# Designing a minibinder against a DUF4065 protein

The target is a DUF4065 domain-containing protein from Cytophagales.

Target sequence: MLGSTQSRKTKELILYIANRLSSKNNYGLTLLNKSLYFIDSISYLKRGKGISNFTYVKQTFGPTPEPRQFLFLRDTMVASGDIEITESEFFGRLQKRFVARREPEVDVFNVEEIIIIDDVLSNIEDFTGAQISEMSHEFPAWKAAADREELPLFTFLLSSKTPTESDIEWAKAAIEECIE

Starting binder: MMTNYQLAAELLKFISERLFRAFREGDEEAIEALEKLKMLVNVAFSADDREFLQKLYEKYVERFSR

Predicted structure:
Amino acid sequence: MLGSTQSRKTKELILYIANRLSSKNNYGLTLLNKSLYFIDSISYLKRGKGISNFTYVKQTFGPTPEPRQFLFLRDTMVASGDIEITESEFFGRLQKRFVARREPEVDVFNVEEIIIIDDVLSNIEDFTGAQISEMSHEFPAWKAAADREELPLFTFLLSSKTPTESDIEWAKAAIEECIE
Amino acid sequence: MMTNYQLAAELLKFISERLFRAFREGDEEAIEALEKLKMLVNVAFSADDREFLQKLYEKYVERFSR
């Protein structure tokens, strides 16, 4: 049972997101999955670790929790009554929504974790699943990975910025040092 | 054979693990060196420079993995 504290945080994080976003017409599984990815990635960038225990992989709509891991947790949370899955129509498409059936136990998170969660959610909560998916397609790791290949959180460090001529000249000099 | 993505990912794993340790310890020299290495990986990856990525991988990942 490695990561049992992390597994508990993962469950409560899903409830936190679902509770926060359930009133939004744009909320569905795509927005939930991207919330998880961005929260874990920003947490990793700031602290060297994610908040959840999810592994992420390349999927058509962007970085996504590994399906077997996600579905197992989903089914566990549905069976326990913590979450209900409903369907709704959004711009003519059916989308599944996680509806929180209890309040998250927020004391599993420390203050820094809550700040990260709230900040990420405040920045993305008004995007549609299509919009947030499109934003995630600009991520270099997603572009470069093979279909369903793992996207470890540290690959969030790959830059989307085009190198300047100065960057390239510096890199050419550094190549000579590495060869030496 | 590793892809360019896989080479870059292994290098970033090496960098990030050490960067967070350097931040915790206040090791400013290590932070500067690791930030430079991160820049090299990004430039090599963006340029699709497999030879450079491979040399960095051999120097930093294989050396410390043995």
């Amino acid at each position: 049972m490695l990561g049992s504290t992390q597994s508990r945080k993962t469950k409560e994080l899903i409830l936190y997101i679902a509770n926060r976003l359930s009133s939004k017409n744009n909320y569905g599984l795509t927005l939930l999955n991207k919330s998880l990815y961005f929260i874990d990635s920003i947490s990793y960038l700031k602290r060297g670790k994610g908040i959840s225990n999810f592994t992420y992989v390349k999927q058509t709509f962007g970085p996504t929790p590994e399906p077997r891991q996600f579905l197992f947790l989903r089914d566990t949370m549905v069976a326990s009554g913590d979450i209900e899955i409903t369907e709704s129509e959004f711009f003519g498409r059916l989308q599944k929504r996680f509806v929180a059936r209890r309040e998250p136990e927020v004391d599993v998170f420390n203050v820094e974790e809550i700040i990260i969660i709230d900040d990420v959610l405040s920045n993305i909560e008004d995007f549609t699943g299509a919009q947030i998916s499109e934003m995630s397609h600009e991520f270099p790791a997603w572009k470069a990975a093979a279909d369903r290949e793992e996207l470890p959180l540290f690959t969030f460090l790959l830059s989307s910025k085009t190198p300047t001529e100065s960057d390239i000249e510096w890199a050419k000099a550094a190549i000579e040092e590495c060869i030496e | 054979m590793m892809t360019n993505y896989q080479l870059a990912a292994e290098l970033l794993k090496f960098i990030s693990e050490r960067l967070f340790r350097a931040f915790r310890e206040g090791d400013e020299e290590a932070i500067e060196a690791l930030e430079k290495l991160k820049m090299l990986v990004n430039v090599a990856f963006s340029a699709d420079d497999r030879e450079f990525l491979q040399k960095l991988y051999e120097k930093y990942v294989e050396r410390f993995s043995r």

All structures and effects here come from comparing computer predictions of the interface, not from measurements.

## Around the target's L158 and W170

The first mutant is L12→V, in the binder's first helix, where the leucine rests against the target's L157 and L158. The change is predicted to stabilize the complex, and this mutant becomes the current lead. Valine keeps target L158 and trades L157 for F154, while binder A8 gains target L158 and binder F45 gains target P140. The shorter side chain may let its neighbours settle closer.

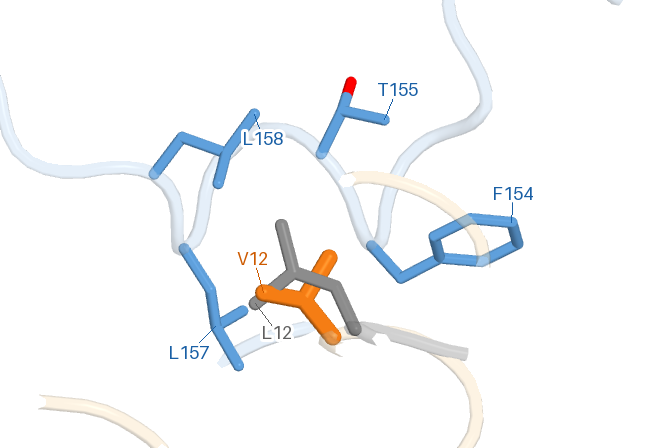
L12→V beside target F154, L157 and L158, with the old side chain in gray, the new one in orange and target residues in blue. Here and below, any dashes link polar atoms that lie close in one sampled model; only those that persist from model to model count as bonds in the text.

In helix 2, K36→F replaces a lysine lying against the target's W170. Computed binding goes down, so the lysine stays. Phenylalanine meets the same tryptophan and adds no partner. A flexible chain with a charged tip may suit this spot better than a rigid ring.

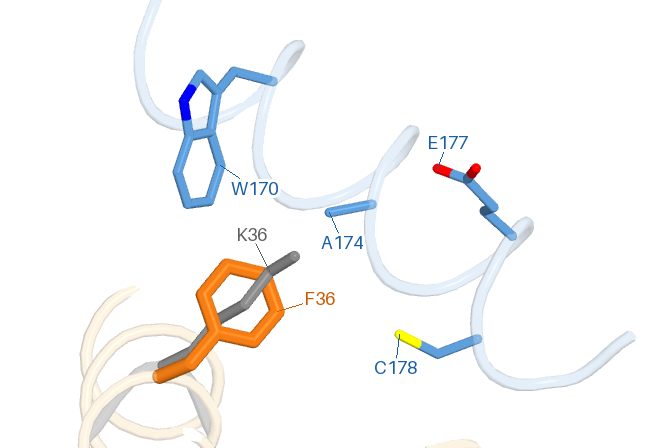
K36→F with target W170, A174, E177 and C178.

V12→Y/V41→I enlarges two valines: the first touches target F154 and L158, and the second only grazes L158. This mutant is predicted to bind far more weakly and is dropped. It has no reliable placement on the target, so new contacts cannot be read. Crowding by the tyrosine is plausible, though neither change is tested alone.

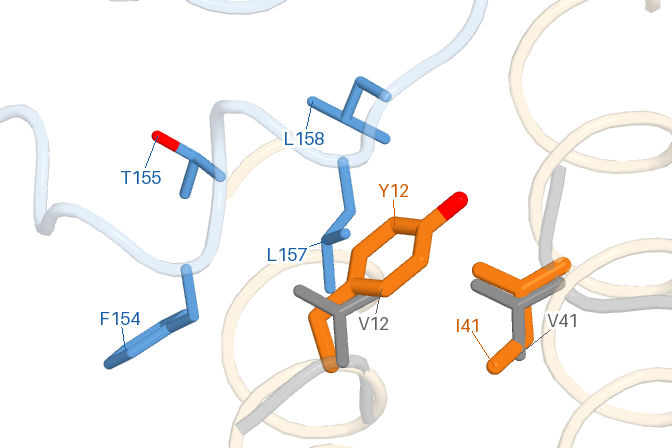
V12→Y/V41→I near target F154, T155, L157 and L158.

F45→W enlarges a helix 2 ring that sits against target P140, A144 and L158. The change is predicted to destabilize the complex and is not kept. Tryptophan loses target A144 but makes a hydrogen bond to the backbone of S159. Despite other new contacts, binder Y5 loses target E149, L151 and its bond to the E150 backbone, which suggests that the larger ring displaces it.

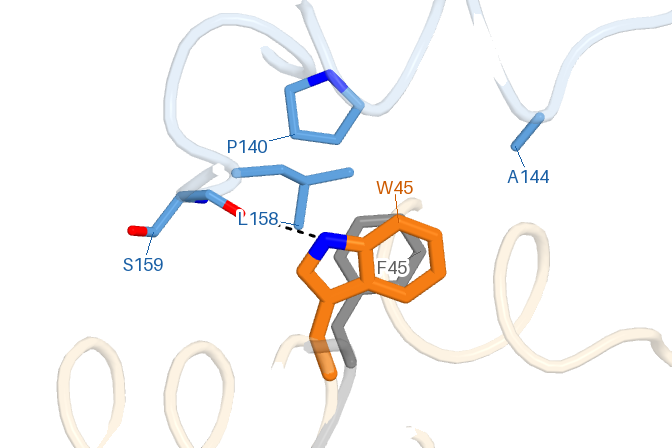
F45→W among target P140, A144, L158 and S159.

F23→R/V43→I changes a phenylalanine with no lasting target contact and a helix 2 valine that touches target P163, D167, I168 and A171. Computed binding goes up, and both changes join the current lead. R23 has no regular partner either. I43 lies against target D167, W170 and A171, and binder L40 gains target A174. Isoleucine's extra carbon may fit this target helix better, although the two changes share the credit.

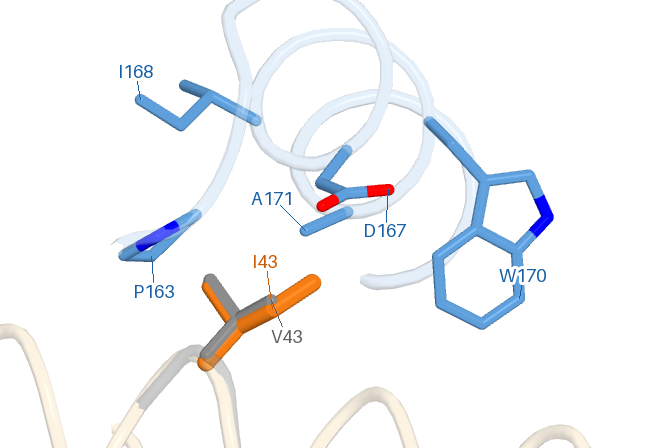
V43→I with target P163, D167, I168, W170 and A171.

## Helix 1 and the target's P140 to L158 stretch

V12→A/F45→Y trims the valine facing target F154 and L158, and adds a hydroxyl to the ring facing target P140, A144 and L158. The pair is predicted to bind more weakly, and the current lead stands. A12 touches target L157 and L158, while Y45 keeps only P140. Binder Y5 again shifts toward target L158 and loses its bond to the E150 backbone, a rearrangement that may be costly in this setting.

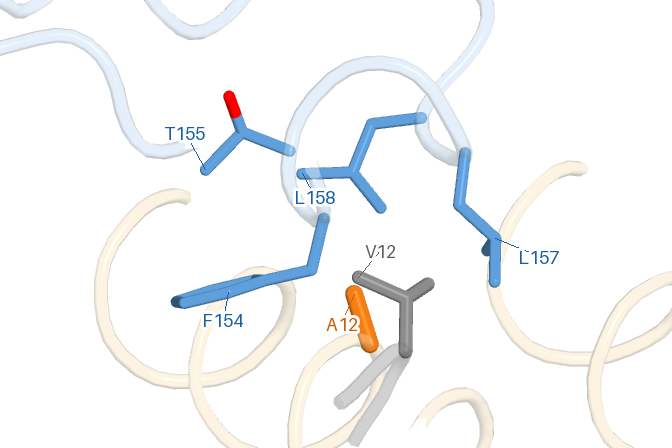
V12→A beside target F154, T155, L157 and L158.

Next is Y5→F/V41→L. The tyrosine nestles among target A141, A144, A145, E149, L151 and T155 and bonds to the E150 backbone, while the valine skims target L158. Computed binding hardly moves, and neither change is kept. F5 retains the packing without the hydrogen bond, and L41 meets target L158 as binder N42 loses it. The ring seems to matter more than its hydroxyl, unless the two changes offset each other.

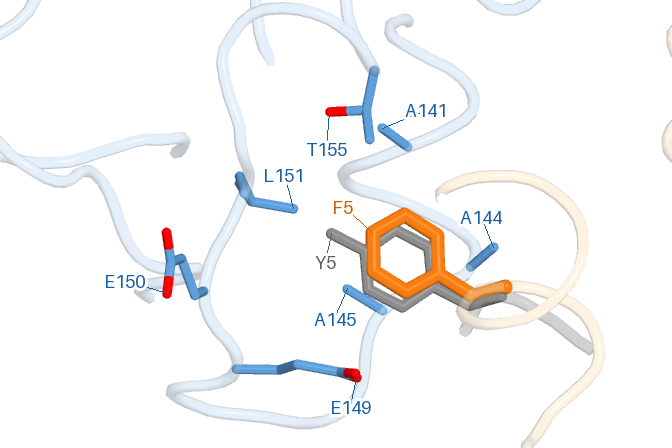
Y5→F among target A141, A144, A145, E149, E150, L151 and T155.

V12→A/K38→I shortens the valine against target F154 and L158 and replaces a lysine that brushes target L157. Together they are predicted to destabilize the complex, so both are set aside. I38 makes firmer contact with target L157, but A12 holds only F154, and binder F20 loses target R47. The added packing may not make up for those losses.

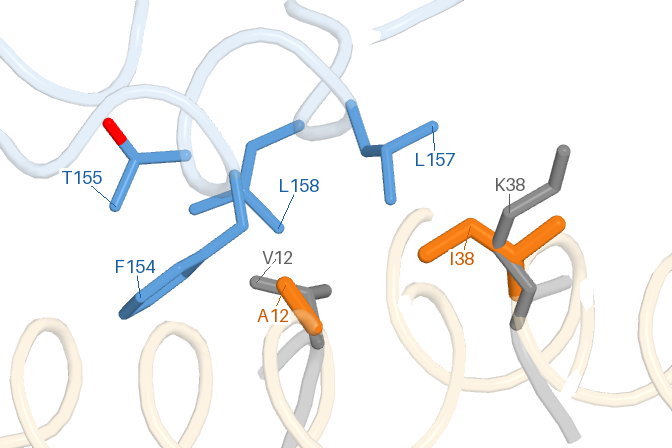
V12→A/K38→I with target F154, T155, L157 and L158.

## The target's I175 and its Y44 to G48 patch

A9→F/F52→Y/Y60→A spans helices 1 and 3. A9 lies just within reach of target F154 and T155, F52 leans on target I175, and Y60 grazes target C178. Computed binding falls sharply, and the mutant is discarded. No dependable bound arrangement emerges, so contacts cannot explain the fall. A ring may be too large for position 9, but any of the three changes could be responsible.

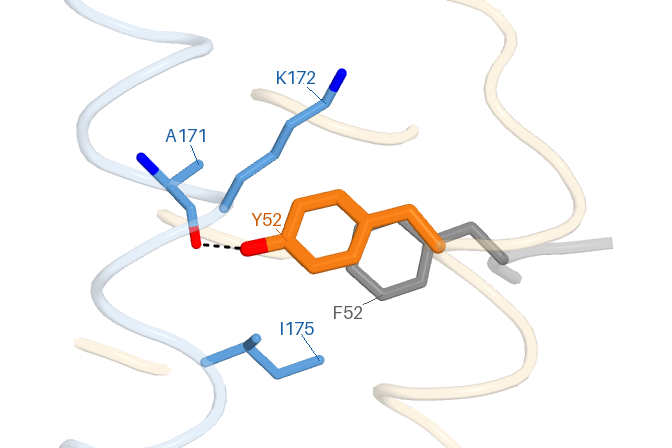
F52→Y near target A171, K172 and I175.

F52→S/F64→S replaces the ring on target I175 and a loop phenylalanine with no persistent target contact. The mutant is predicted to bind more tightly and becomes the current lead. S52 still touches target I175, and binder L40, A47 and K59 gain target I175, I168 and I179, respectively. Removing bulk may let helices 2 and 3 draw closer to the target, though the effects of the two serines cannot be separated.

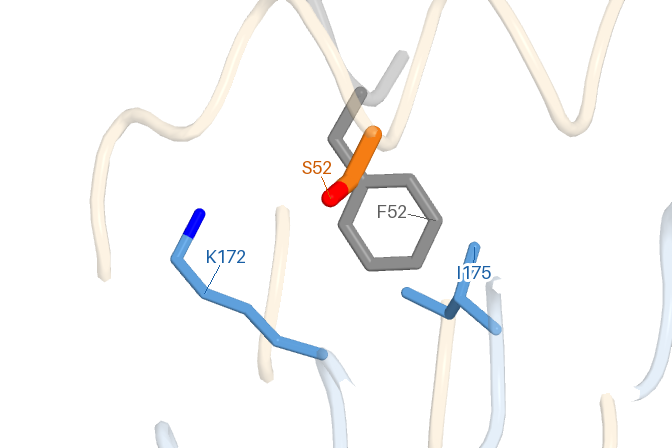
F52→S beside target K172 and I175.

In V12→A/F20→V/F45→Y, V12 starts against target F154 and L158, F20 against target Y44, R47 and G48, and F45 against target P140, A144 and L158. The combination is predicted to stabilize the complex, and all three changes are carried forward. A12 meets target L157 and L158, Y45 keeps only P140, and V20 keeps R47 and G48. Binder R23 now forms a hydrogen bond to the backbone of target L45.

V12→A/F45→Y lowered computed binding earlier, so the smaller residue at 20 may make the difference, perhaps by letting R23 reach the target. The serines at 52 and 64 have also arrived since then and could contribute.

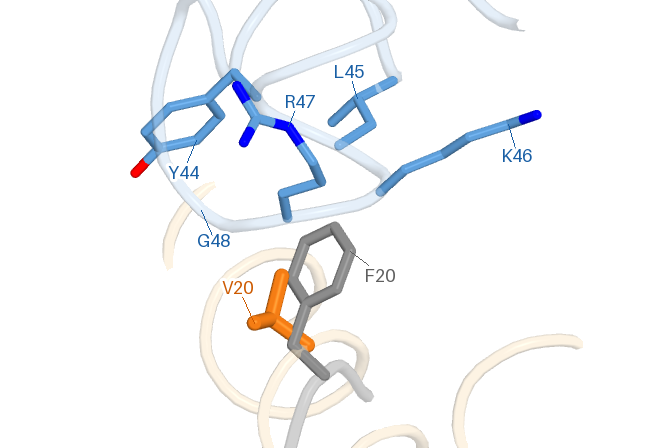
F20→V with target Y44, L45, K46, R47 and G48.

S16→A/S65→Q/R66→Q alters a serine in light contact with target Y44, L45, F154 and L157, plus two tail residues with no regular partners. Predicted binding is about the same, and the current lead stays. A16 skims the same residues and the glutamines remain free, so the hydroxyl at 16 appears dispensable.

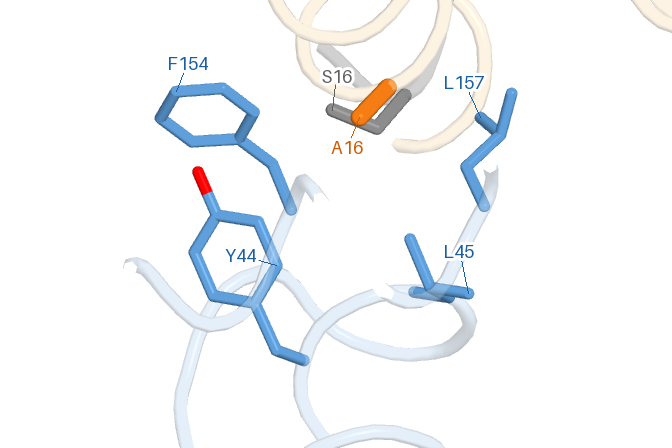
S16→A among target Y44, L45, F154 and L157.

## Beside the target's W170 and F154

E10→A/M39→D removes a charge with no settled target contact and puts one in place of the methionine on target W170. Computed binding holds level, and neither change is adopted. Aspartate still lies against the tryptophan, which suggests that position 39 does not need a long hydrophobic chain.

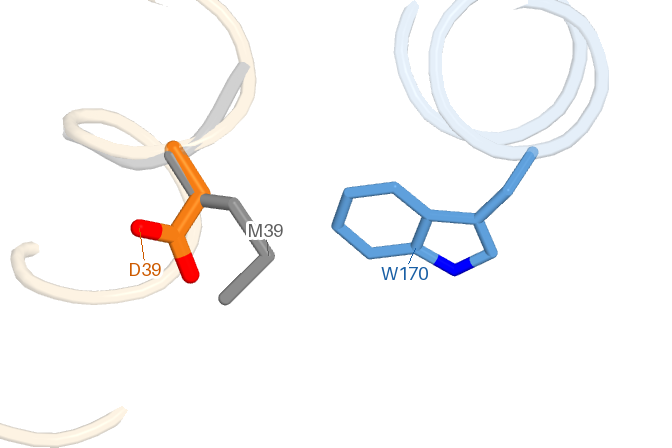
M39→D beside target W170.

A8→V/A9→Q/D49→Q changes an alanine on target L158, another that grazes target F154, T155 and L158, and a loop aspartate that forms a salt bridge with target K172. The complex is predicted to be about as stable as before, so the current lead remains. V8 keeps target L158, Q9 brushes P152, F154 and T155, and Q49 touches K172 without the charge pairing. Binder Y5 and A12 lose some packing. These effects may be small or may cancel.

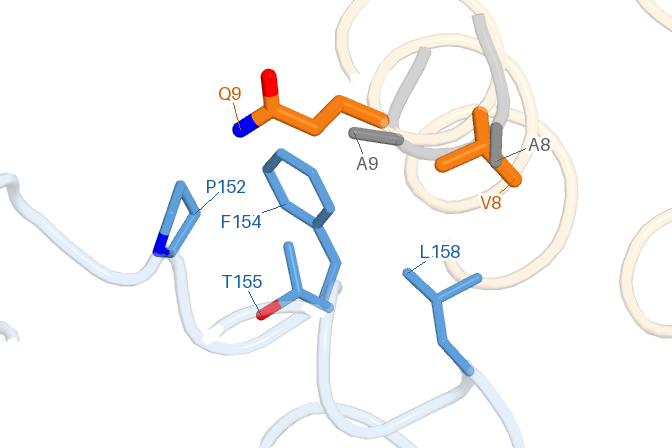
A8→V/A9→Q near target P152, F154, T155 and L158.

K13→R swaps the lysine lying along target F154 for another positive residue. Computed binding is essentially unchanged, and the lysine is retained. Arginine touches the same ring, probably because either residue can lay a long side chain against it while leaving the charge in water.

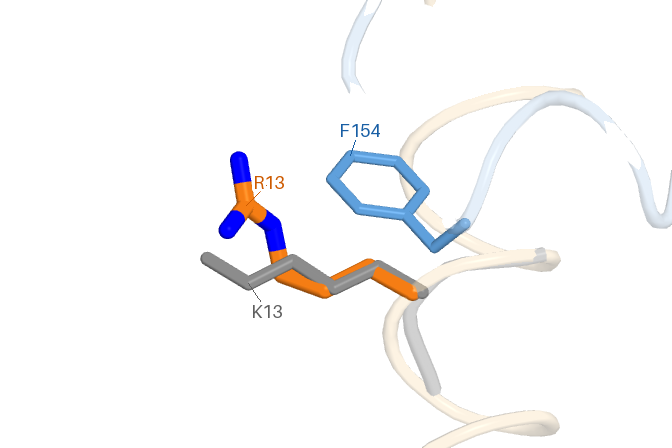
K13→R beside target F154.

## The target's S159 loop and C-terminal helix

N42→A/L56→W involves helices 2 and 3. The asparagine forms hydrogen bonds to the backbone of target L157 and S159 and rests against L158 and S159, while the leucine touches target I175. The pair is predicted to destabilize the complex severely and is rejected. The binder's position becomes too uncertain to assign contacts. Alanine cannot make those side-chain bonds, and tryptophan may crowd the target helix; either or both could be the cause.

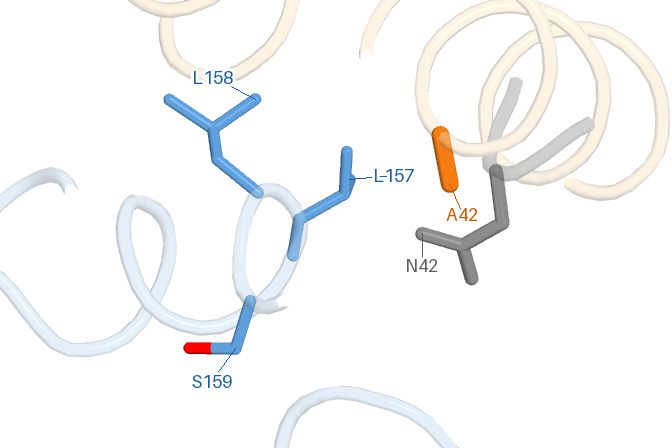
N42→A with target L157, L158 and S159.

S46→A/K59→E replaces two other residues that bond to the target's backbone. S46 bonds to target K161 and touches P163, while K59 bonds to target C178 and lies against it and I179. Predicted binding stays much the same, and the changes are not kept. A46 retains target P163, and E59 only skims C178, I179 and E180. Both hydrogen bonds are gone, so they seem to contribute little.

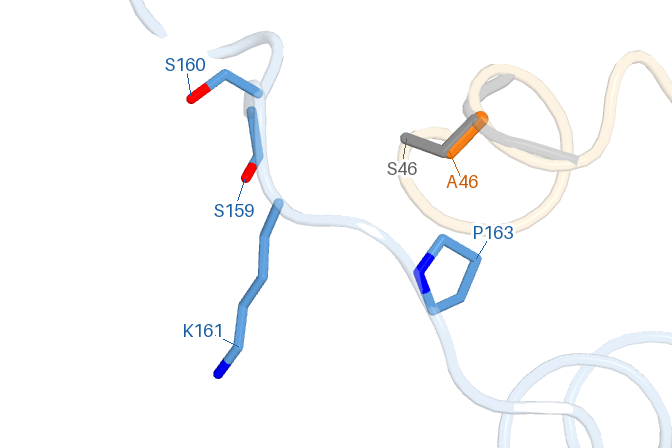
S46→A near target S159, S160, K161 and P163.

K13→F/N42→S replaces the lysine on target F154 and shortens the asparagine bonded to the backbone of target L157 and S159. Computed binding goes down, leaving the current lead in place. F13 still touches target F154. S42 keeps the bond to target S159 but loses the one to L157, along with the packing. Serine is probably too short to span both backbone sites, although F13 may share the blame.

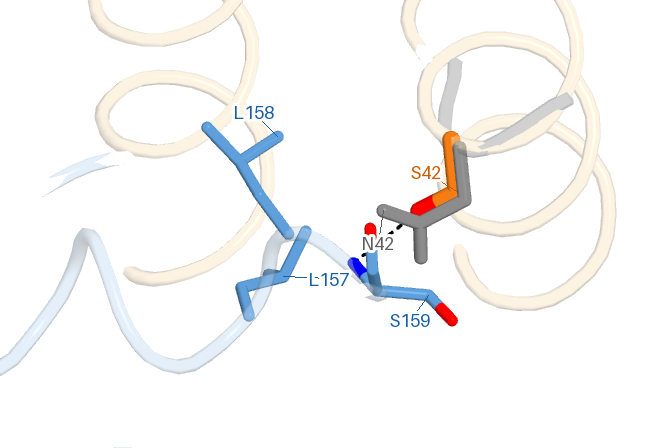
N42→S with target L157, L158 and S159.

## The whole interface

The best design comes from the V12→A/F20→V/F45→Y mutant. Relative to the start, it carries L12→A/F20→V/F23→R/V43→I/F45→Y/F52→S/F64→S and is predicted to bind far more tightly.

Final binder: MMTNYQLAAELAKFISERLVRARREGDEEAIEALEKLKMLVNIAYSADDRESLQKLYEKYVERSSR

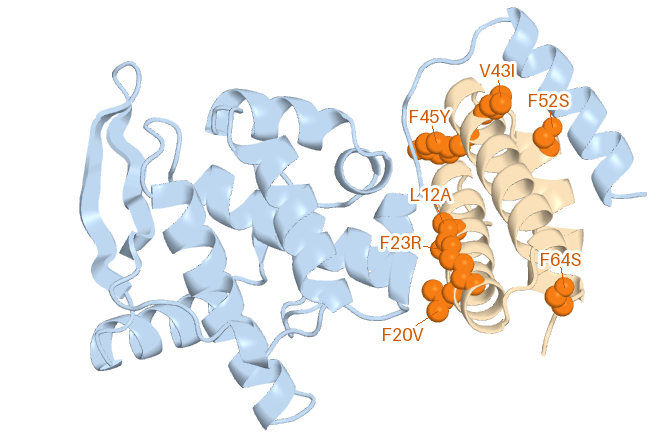
The final complex, with the target in pale blue, the binder in pale orange and side chains that differ from the start as orange spheres.

The predictions favor a binder with close, mostly hydrophobic packing around the target's F154, L157 and L158 and along its D167 to I179 helix. In binder helix 1, that means an aromatic ring at 5, a compact residue at 12, and lysine or arginine at 13. Valine improves on leucine at 12, whereas alanine comes out ahead only in a combination that includes V20, where R23 reaches the target's backbone.

In helix 2, the predictions favor aliphatic L40 and I43 against target W170 and A171, and an asparagine at 42 to bond with the target's backbone, though position 42 is only varied alongside other changes. Position 45 suits phenylalanine, or tyrosine in the final combination. In helix 3, the favored design sets a small serine at 52 and a leucine at 56 against target I175. Binder positions 16, 39, 46, 49 and 59 tolerate the changes tried.

The main thing to avoid is added aromatic bulk. Phenylalanine at 36 and tryptophan at 45 each lower computed binding on their own, and the steepest predicted losses all come from mutants that include a new ring at 9, 12 or 56.